# Mutating an antibody Fv against 8-oxo-dGTP diphosphatase

The target was a bacterial 8-oxo-dGTP diphosphatase: MGLVTAALIEEEQRILIAQRGRSKRFGRQWEFPGGKIMQGETPEACLRREIEEELNLKVRVEELFCTVHHQYPDFFIELMAFWCTIVGGSLELEEHEQVQWVTVPEMKKYDFVEADLDIIAALSNNWHKTKD

The starting Fv, numbered sequentially along each chain: VH: EVQLQESGTELVKPGASVKISCKASGYTFNHFIMHWVKQRPEQGLEWIGYILPALEITKYNEKFKVKATLTADQSSSTAYMQLNSLTSEDSAVYFCKRNTTFHGAFDYWGQGTTLTVSS VL: DIELTQSPSSLSASLGGKVTITCKASQDISNEVGWYQHKPGKGPRLLIHYSSKLLPGIPSRFRGSGSGRDYSFSISNLEGGDIATYYCLQYWNGYTFGGGTKLEIK

All structures and binding effects described here were predicted, and none was measured.

## Step 1: light-chain K53H

Light-chain K53H left predicted binding about the same and was not kept. The lysine had formed a salt bridge with target D74, whereas histidine rested against target P73. Either the salt bridge contributed little or the new packing made up for it.

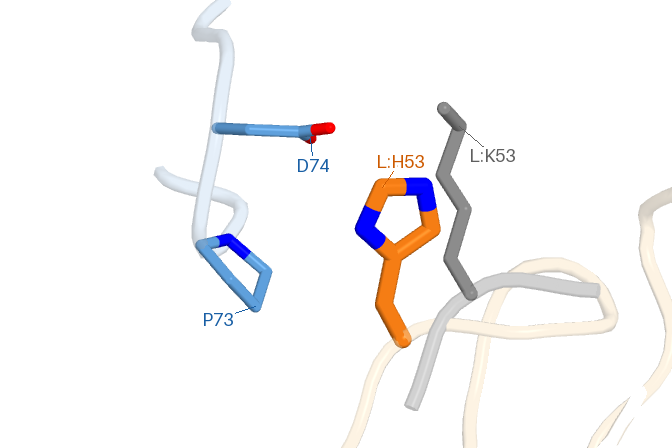
Light-chain K53H, with the old side chain in gray, the new one in orange, and target P73 and D74 in blue. Only one of the repeated predictions is pictured each time, with dashes for its possible hydrogen bonds; only those that persist from model to model count as bonds in the text.

## Step 2: heavy-chain I33L and Y50F

Heavy-chain I33L with Y50F was predicted to weaken binding, so the starting Fv remained the working design. Both original residues had touched target E114 and L117. Afterwards, leucine reached only E114 and phenylalanine only L117, while heavy-chain I57 lost target I120. This patch seemed sensitive even to conservative changes.

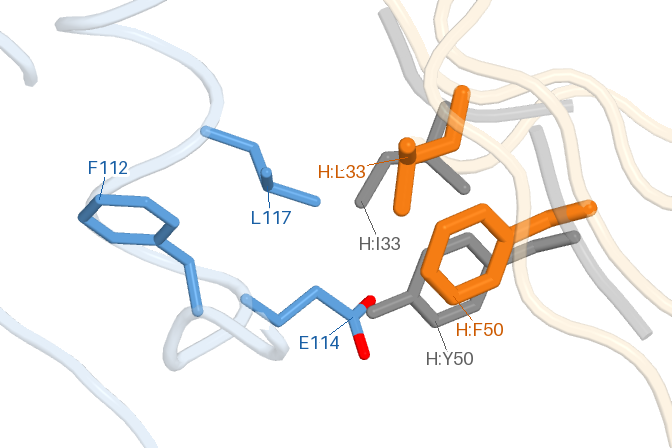
Heavy-chain I33L and Y50F beside target F112, E114 and L117.

## Step 3: heavy-chain I33L, A54K and L55E

Together, heavy-chain I33L, A54K and L55E were expected to reduce affinity greatly and were dropped. I33 had contacted target E114 and L117, A54 had met target A121, and L55 had covered target V104, P105 and S124. The variant could not be placed reliably, leaving its contacts unknown. Putting charges on this largely nonpolar surface was a plausible cause.

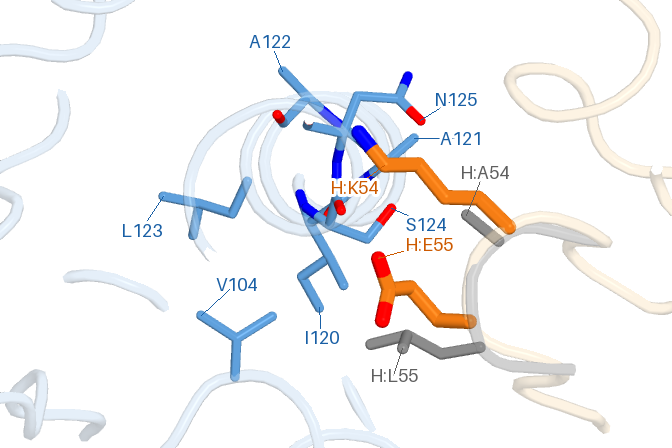
Heavy-chain A54K and L55E, laid onto the earlier design's pose, with target V104 and I120 through N125.

## Step 4: heavy-chain A54G and F106S

With heavy-chain A54G and F106S, the modelled interaction got much weaker, and neither was kept. The alanine had touched target A121 and the phenylalanine target P73. No dependable binding geometry emerged afterwards. Both mutations removed nonpolar surface, and glycine may also have loosened its loop, but their effects could not be separated.

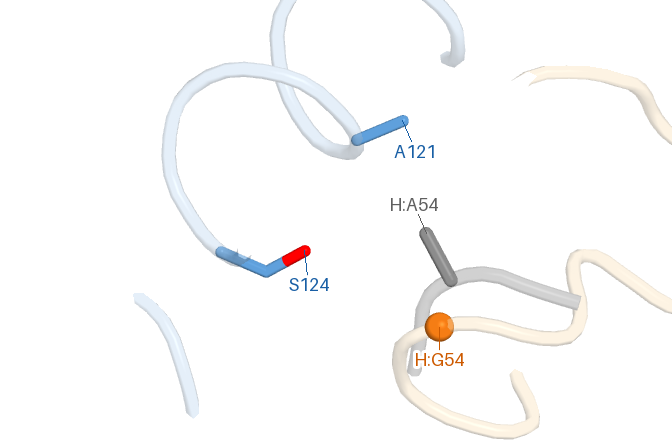
Heavy-chain A54G near target A121 and S124.

## Step 5: heavy-chain F106L and light-chain W92E

Heavy-chain F106L plus light-chain W92E was predicted to destabilize the complex severely, and the pair was discarded. F106 had contacted target P73, while W92 had lain against target R25 and made a backbone hydrogen bond to it. The variant's position was uncertain. Glutamate can pair with arginine, but that possibility apparently did not compensate for removing both aromatic side chains.

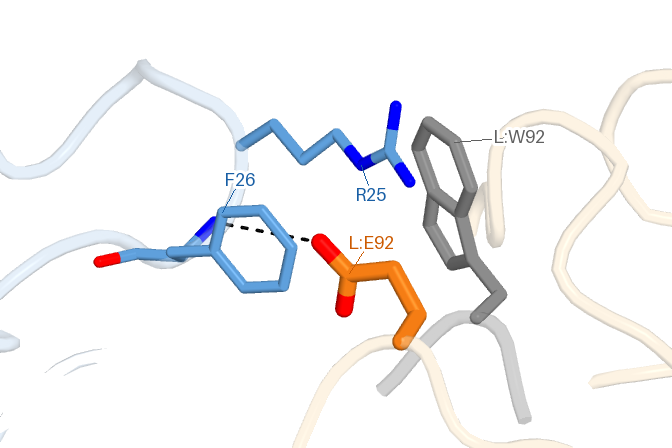
Light-chain W92E with target R25 and F26.

## Step 6: heavy-chain A54M and K59N, light-chain P56M

Combining heavy-chain A54M and K59N with light-chain P56M was expected to reduce affinity sharply, leaving the working design unchanged. A54 had touched target A121, K59 had formed a salt bridge with target D111, and P56 had only grazed target P73. Losing the lysine's charge or crowding the helix with methionine might have mattered, but there was no trustworthy structure to show it.

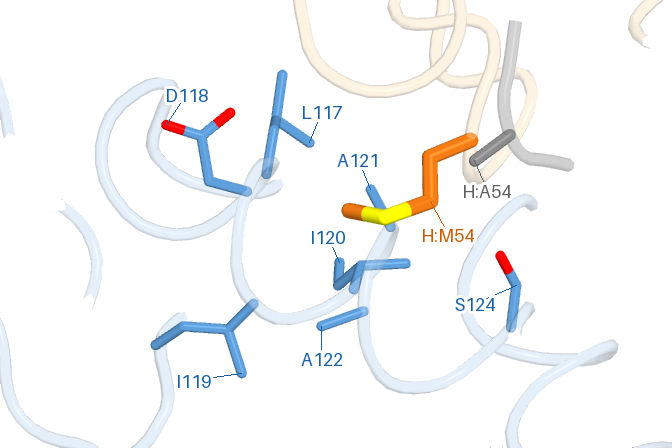
Heavy-chain A54M, laid onto the earlier design's pose, with target L117 through A122 and S124.

## Step 7: heavy-chain A105P and light-chain Y95Q

Heavy-chain A105P and light-chain Y95Q were predicted to weaken binding greatly and were set aside. A105 had sat against target Y72, and Y95 had both packed against and hydrogen-bonded to target E114. The new contacts could not be established. Proline may have distorted CDR-H3, and glutamine, although able to form hydrogen bonds, lacked the tyrosine's ring and reach.

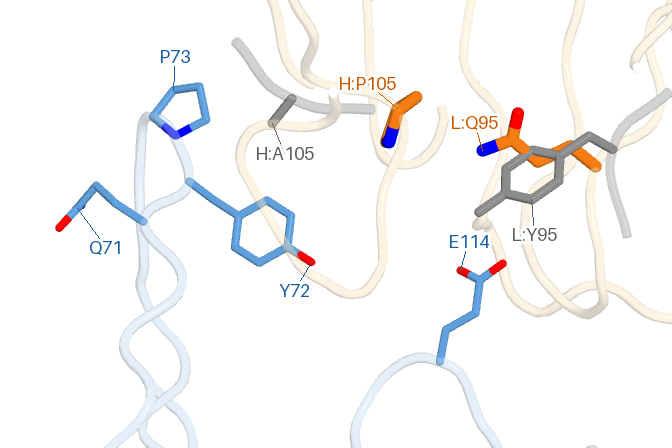
Heavy-chain A105P and light-chain Y95Q with target Q71, Y72, P73 and E114.

## Step 8: heavy-chain Y50F

On its own, heavy-chain Y50F made the modelled interaction much weaker and was not retained. The tyrosine had rested on target E114 and L117, whereas the variant had no convincing placement. The hydroxyl therefore seemed important, although no hydrogen bond from it to the target had been identified. The contacts did not explain why the loss was milder alongside I33L in step 2.

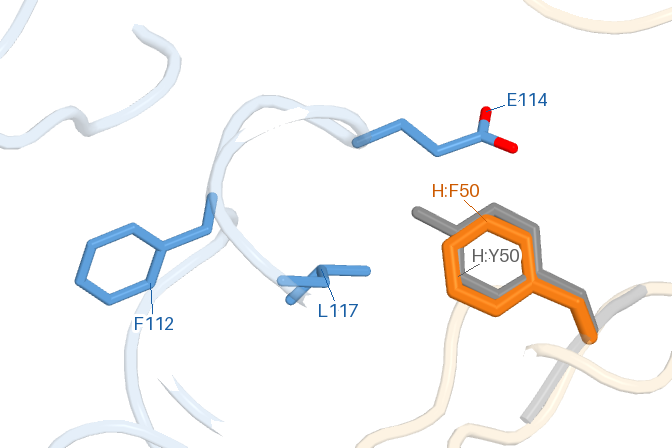
Heavy-chain Y50F beside target F112, E114 and L117.

## Step 9: heavy-chain H31N and H103V

Heavy-chain H31N with H103V was expected to enhance affinity, and both entered the working design. Asparagine preserved the histidine's hydrogen bond to target N125. H103 had brushed target R25 and Y72, while valine brushed only Y72. Light-chain H49 also lost its packing against target Y72. These small differences neither explained the gain nor showed which mutation produced it.

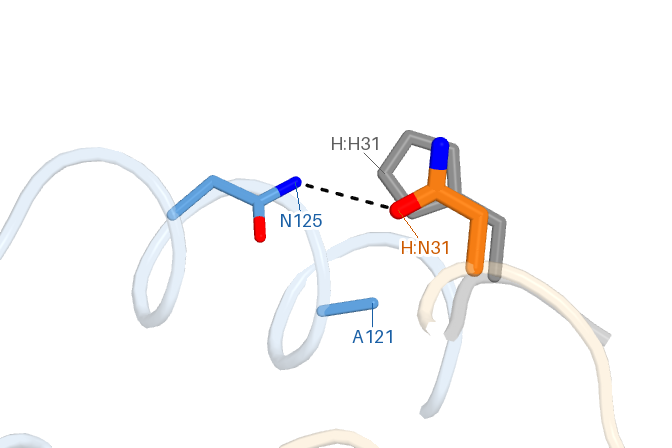
Heavy-chain H31N near target A121 and N125.

## Step 10: heavy-chain T100G

After heavy-chain T100G, predicted affinity was essentially unchanged, and threonine stayed. It had made glancing contact with target H70 and E114, whereas glycine had no consistent partner. Nearby, heavy-chain F102 gained packing against target Y72 and P73, and heavy-chain V103 against target H70. The loop appeared to rearrange without net benefit.

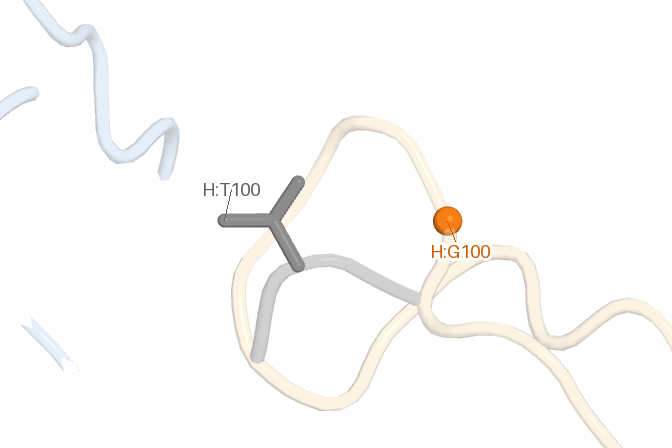
Heavy-chain T100G, with the old binder laid onto the new pose and no target residue close enough to draw.

## Step 11: heavy-chain A105L and light-chain H49R

Pairing heavy-chain A105L with light-chain H49R was predicted to destabilize the complex, so neither was carried forward. In the working design, A105 had shared a backbone-to-backbone hydrogen bond with target Q71. Leucine instead packed against target Q71, Y72 and P73. Arginine kept the histidine's contact with target P73 and added a salt bridge to D74, while heavy-chain L55 lost target P105. The missing backbone bond may have outweighed the added contacts.

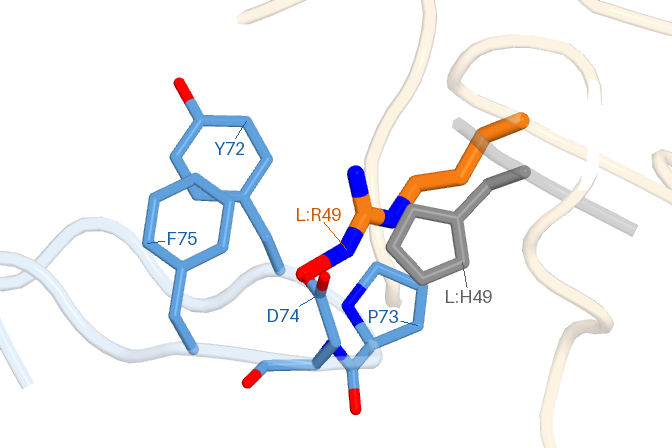
Light-chain H49R with target Y72, P73, D74 and F75.

## Step 12: heavy-chain A54I, T100G and V103A

With heavy-chain A54I, T100G and V103A, the modelled interaction got weaker, and the set was dropped. Isoleucine kept the alanine's contact with target A121 and added S124, while heavy-chain L55 again lost target P105. The other positions stayed marginal: 100 moved from target H70 and E114 to Q71, and 103 from target Y72 to Q71 and F76. No single cause stood out.

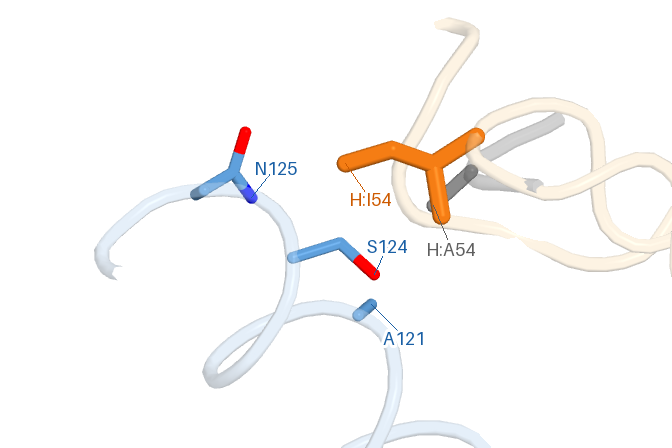
Heavy-chain A54I beside target A121, S124 and N125.

## Step 13: heavy-chain A54I, light-chain E32Y and Y91G

Heavy-chain A54I with light-chain E32Y and Y91G was predicted to strengthen binding, and this variant became the working design. Isoleucine again reached target S124 as well as A121. Light-chain position 32 exchanged a salt bridge with target R25 for packing against R25 and D74. Where Y91 had scarcely reached target R25, glycine made a backbone hydrogen bond to it.

The Fv also shifted. Heavy-chain H35 gained a hydrogen bond to target E114, heavy-chain V103 met target F76, and light-chain H49 met target F75. Heavy-chain L55 left target V104, P105 and S124. Removing the bulky Y91 may have allowed this repositioning, although no mutation was tested alone.

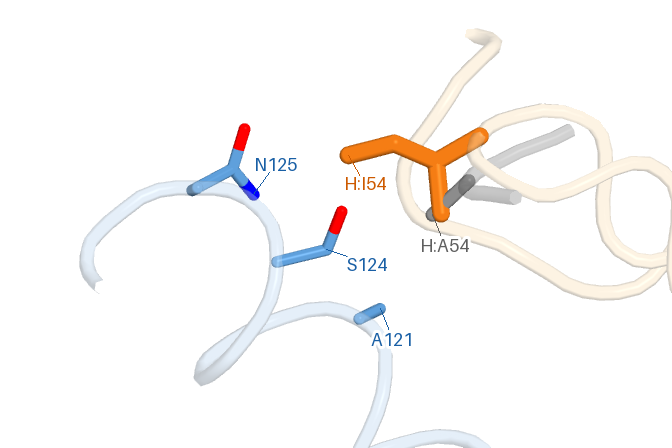
Heavy-chain A54I with target A121, S124 and N125.

## Step 14: heavy-chain K59H and V103D

Heavy-chain K59H and V103D made little difference to expected affinity and were not adopted. Histidine packed against and hydrogen-bonded to the lysine's partners, target Q29 and D111, but lacked its salt bridge. Aspartate lost the valine's contact with target F76.

Elsewhere, heavy-chain L52 and I57 gained target I120, and light-chain Y32 gained target F75. Light-chain W92 and Y95 lost packing against target K24 and E114, respectively, and light-chain N93 lost its hydrogen bond to target Q29. Gains and losses apparently balanced.

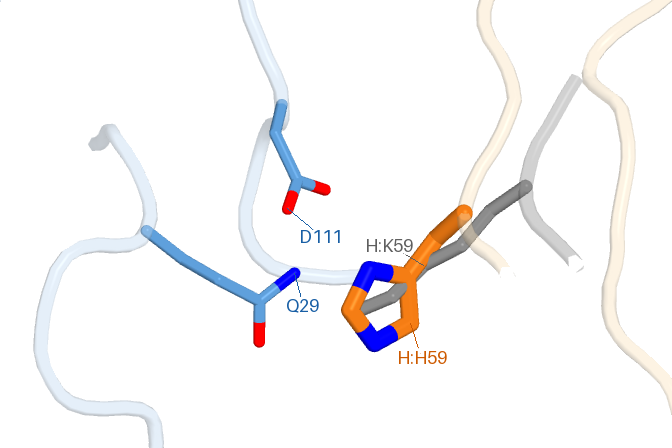
Heavy-chain K59H near target Q29 and D111.

## Step 15: light-chain Y32F

Light-chain Y32F left the modelled interaction about as strong as before, and tyrosine was retained. Both rings lay against target R25 and D74. The hydroxyl seemed dispensable here, in contrast to that of heavy-chain Y50.

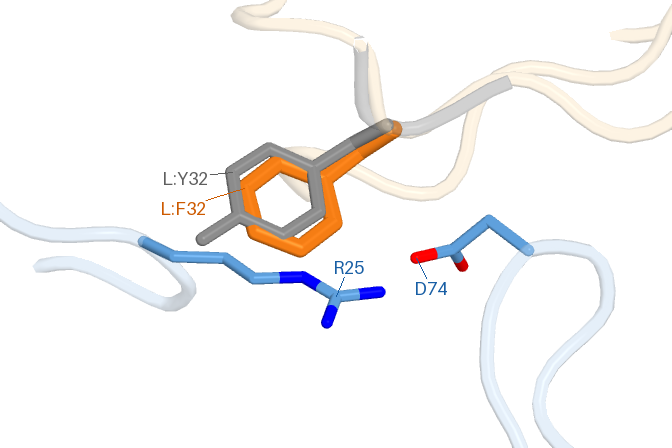
Light-chain Y32F beside target R25 and D74.

## Step 16: light-chain G34N

Light-chain G34N was predicted to weaken binding severely and was discarded. Glycine had hardly touched target P73, whereas asparagine packed against it. However, light-chain L89 lost target P73, light-chain H49 lost target F75, and heavy-chain H35 lost its hydrogen bond to target E114. The added side chain probably took up space that the target loop needed.

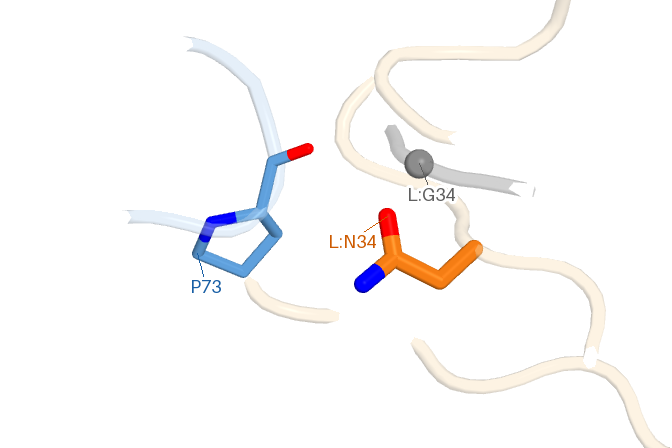
Light-chain G34N with target P73.

## Step 17: heavy-chain T100G

Heavy-chain T100G was predicted to stabilize the complex this time and joined the working design. Threonine had no persistent partner, while glycine lightly touched target Q71. Neighbouring heavy-chain N99 gained packing against Q71, and light-chain Y32 against target F75. Heavy-chain V103 lost target F76, and light-chain H49 lost target F75.

Glycine may have let CDR-H3 settle against target Q71. Since the same mutation had been neutral in step 10 and part of an unfavorable set in step 12, its benefit seemed to depend on the surroundings established in step 13.

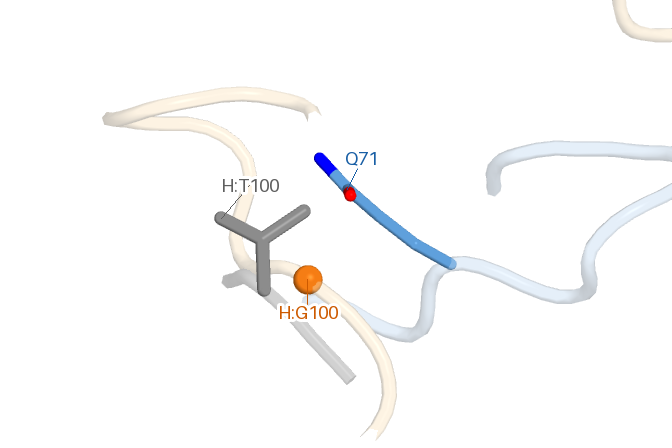
Heavy-chain T100G near target Q71.

## The resulting design

The best design came from step 17 and was expected to bind far more strongly than the starting Fv, with a confidently modelled interface. It carried heavy-chain H31N, A54I, T100G and H103V, and light-chain E32Y and Y91G.

Its sequence was: VH: EVQLQESGTELVKPGASVKISCKASGYTFNNFIMHWVKQRPEQGLEWIGYILPILEITKYNEKFKVKATLTADQSSSTAYMQLNSLTSEDSAVYFCKRNGTFVGAFDYWGQGTTLTVSS VL: DIELTQSPSSLSASLGGKVTITCKASQDISNYVGWYQHKPGKGPRLLIHYSSKLLPGIPSRFRGSGSGRDYSFSISNLEGGDIATYYCLQGWNGYTFGGGTKLEIK

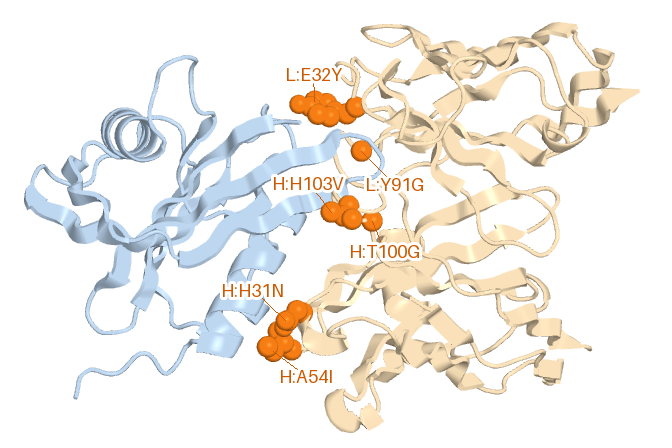
The whole final complex, with the target in pale blue, the binder in pale orange, and side chains that differ from the start as orange spheres.

## What the predictions favored

Along the target's helical surface at L117, A121 and S124, the predictions favored nonpolar and aromatic packing from heavy-chain I33, Y50, L52, I54 and I57. Polar partners bordered this patch. Heavy-chain H35 and light-chain Y95 hydrogen-bonded to target E114, heavy-chain N31 did so to target N125, and heavy-chain K59 paired with target D111.

The target loop from Q71 to F76 appeared to need both room and packing. Light-chain Y36, L46, L89 and Y95 surrounded target P73, while light-chain H49, Y50 and L55 met target D74 through F76. Heavy-chain N99 and T101 hydrogen-bonded to target Q71. Glycine was preferred to asparagine at light-chain 34 and, in the shifted pose, to threonine at heavy-chain 100. Around target R25, the favored arrangement combined tyrosine or phenylalanine at light-chain 32 with light-chain W92 and the backbone of light-chain G91.

The predictions argued most directly against removing the heavy-chain Y50 hydroxyl or filling the space at light-chain G34. Less certainly, because the mutations came in groups, they disfavored charges at heavy-chain 54 and 55, proline or leucine at heavy-chain 105, and losing the rings of heavy-chain F106 or light-chain W92 and Y95. Added contacts or salt bridges alone were a poor guide to predicted affinity.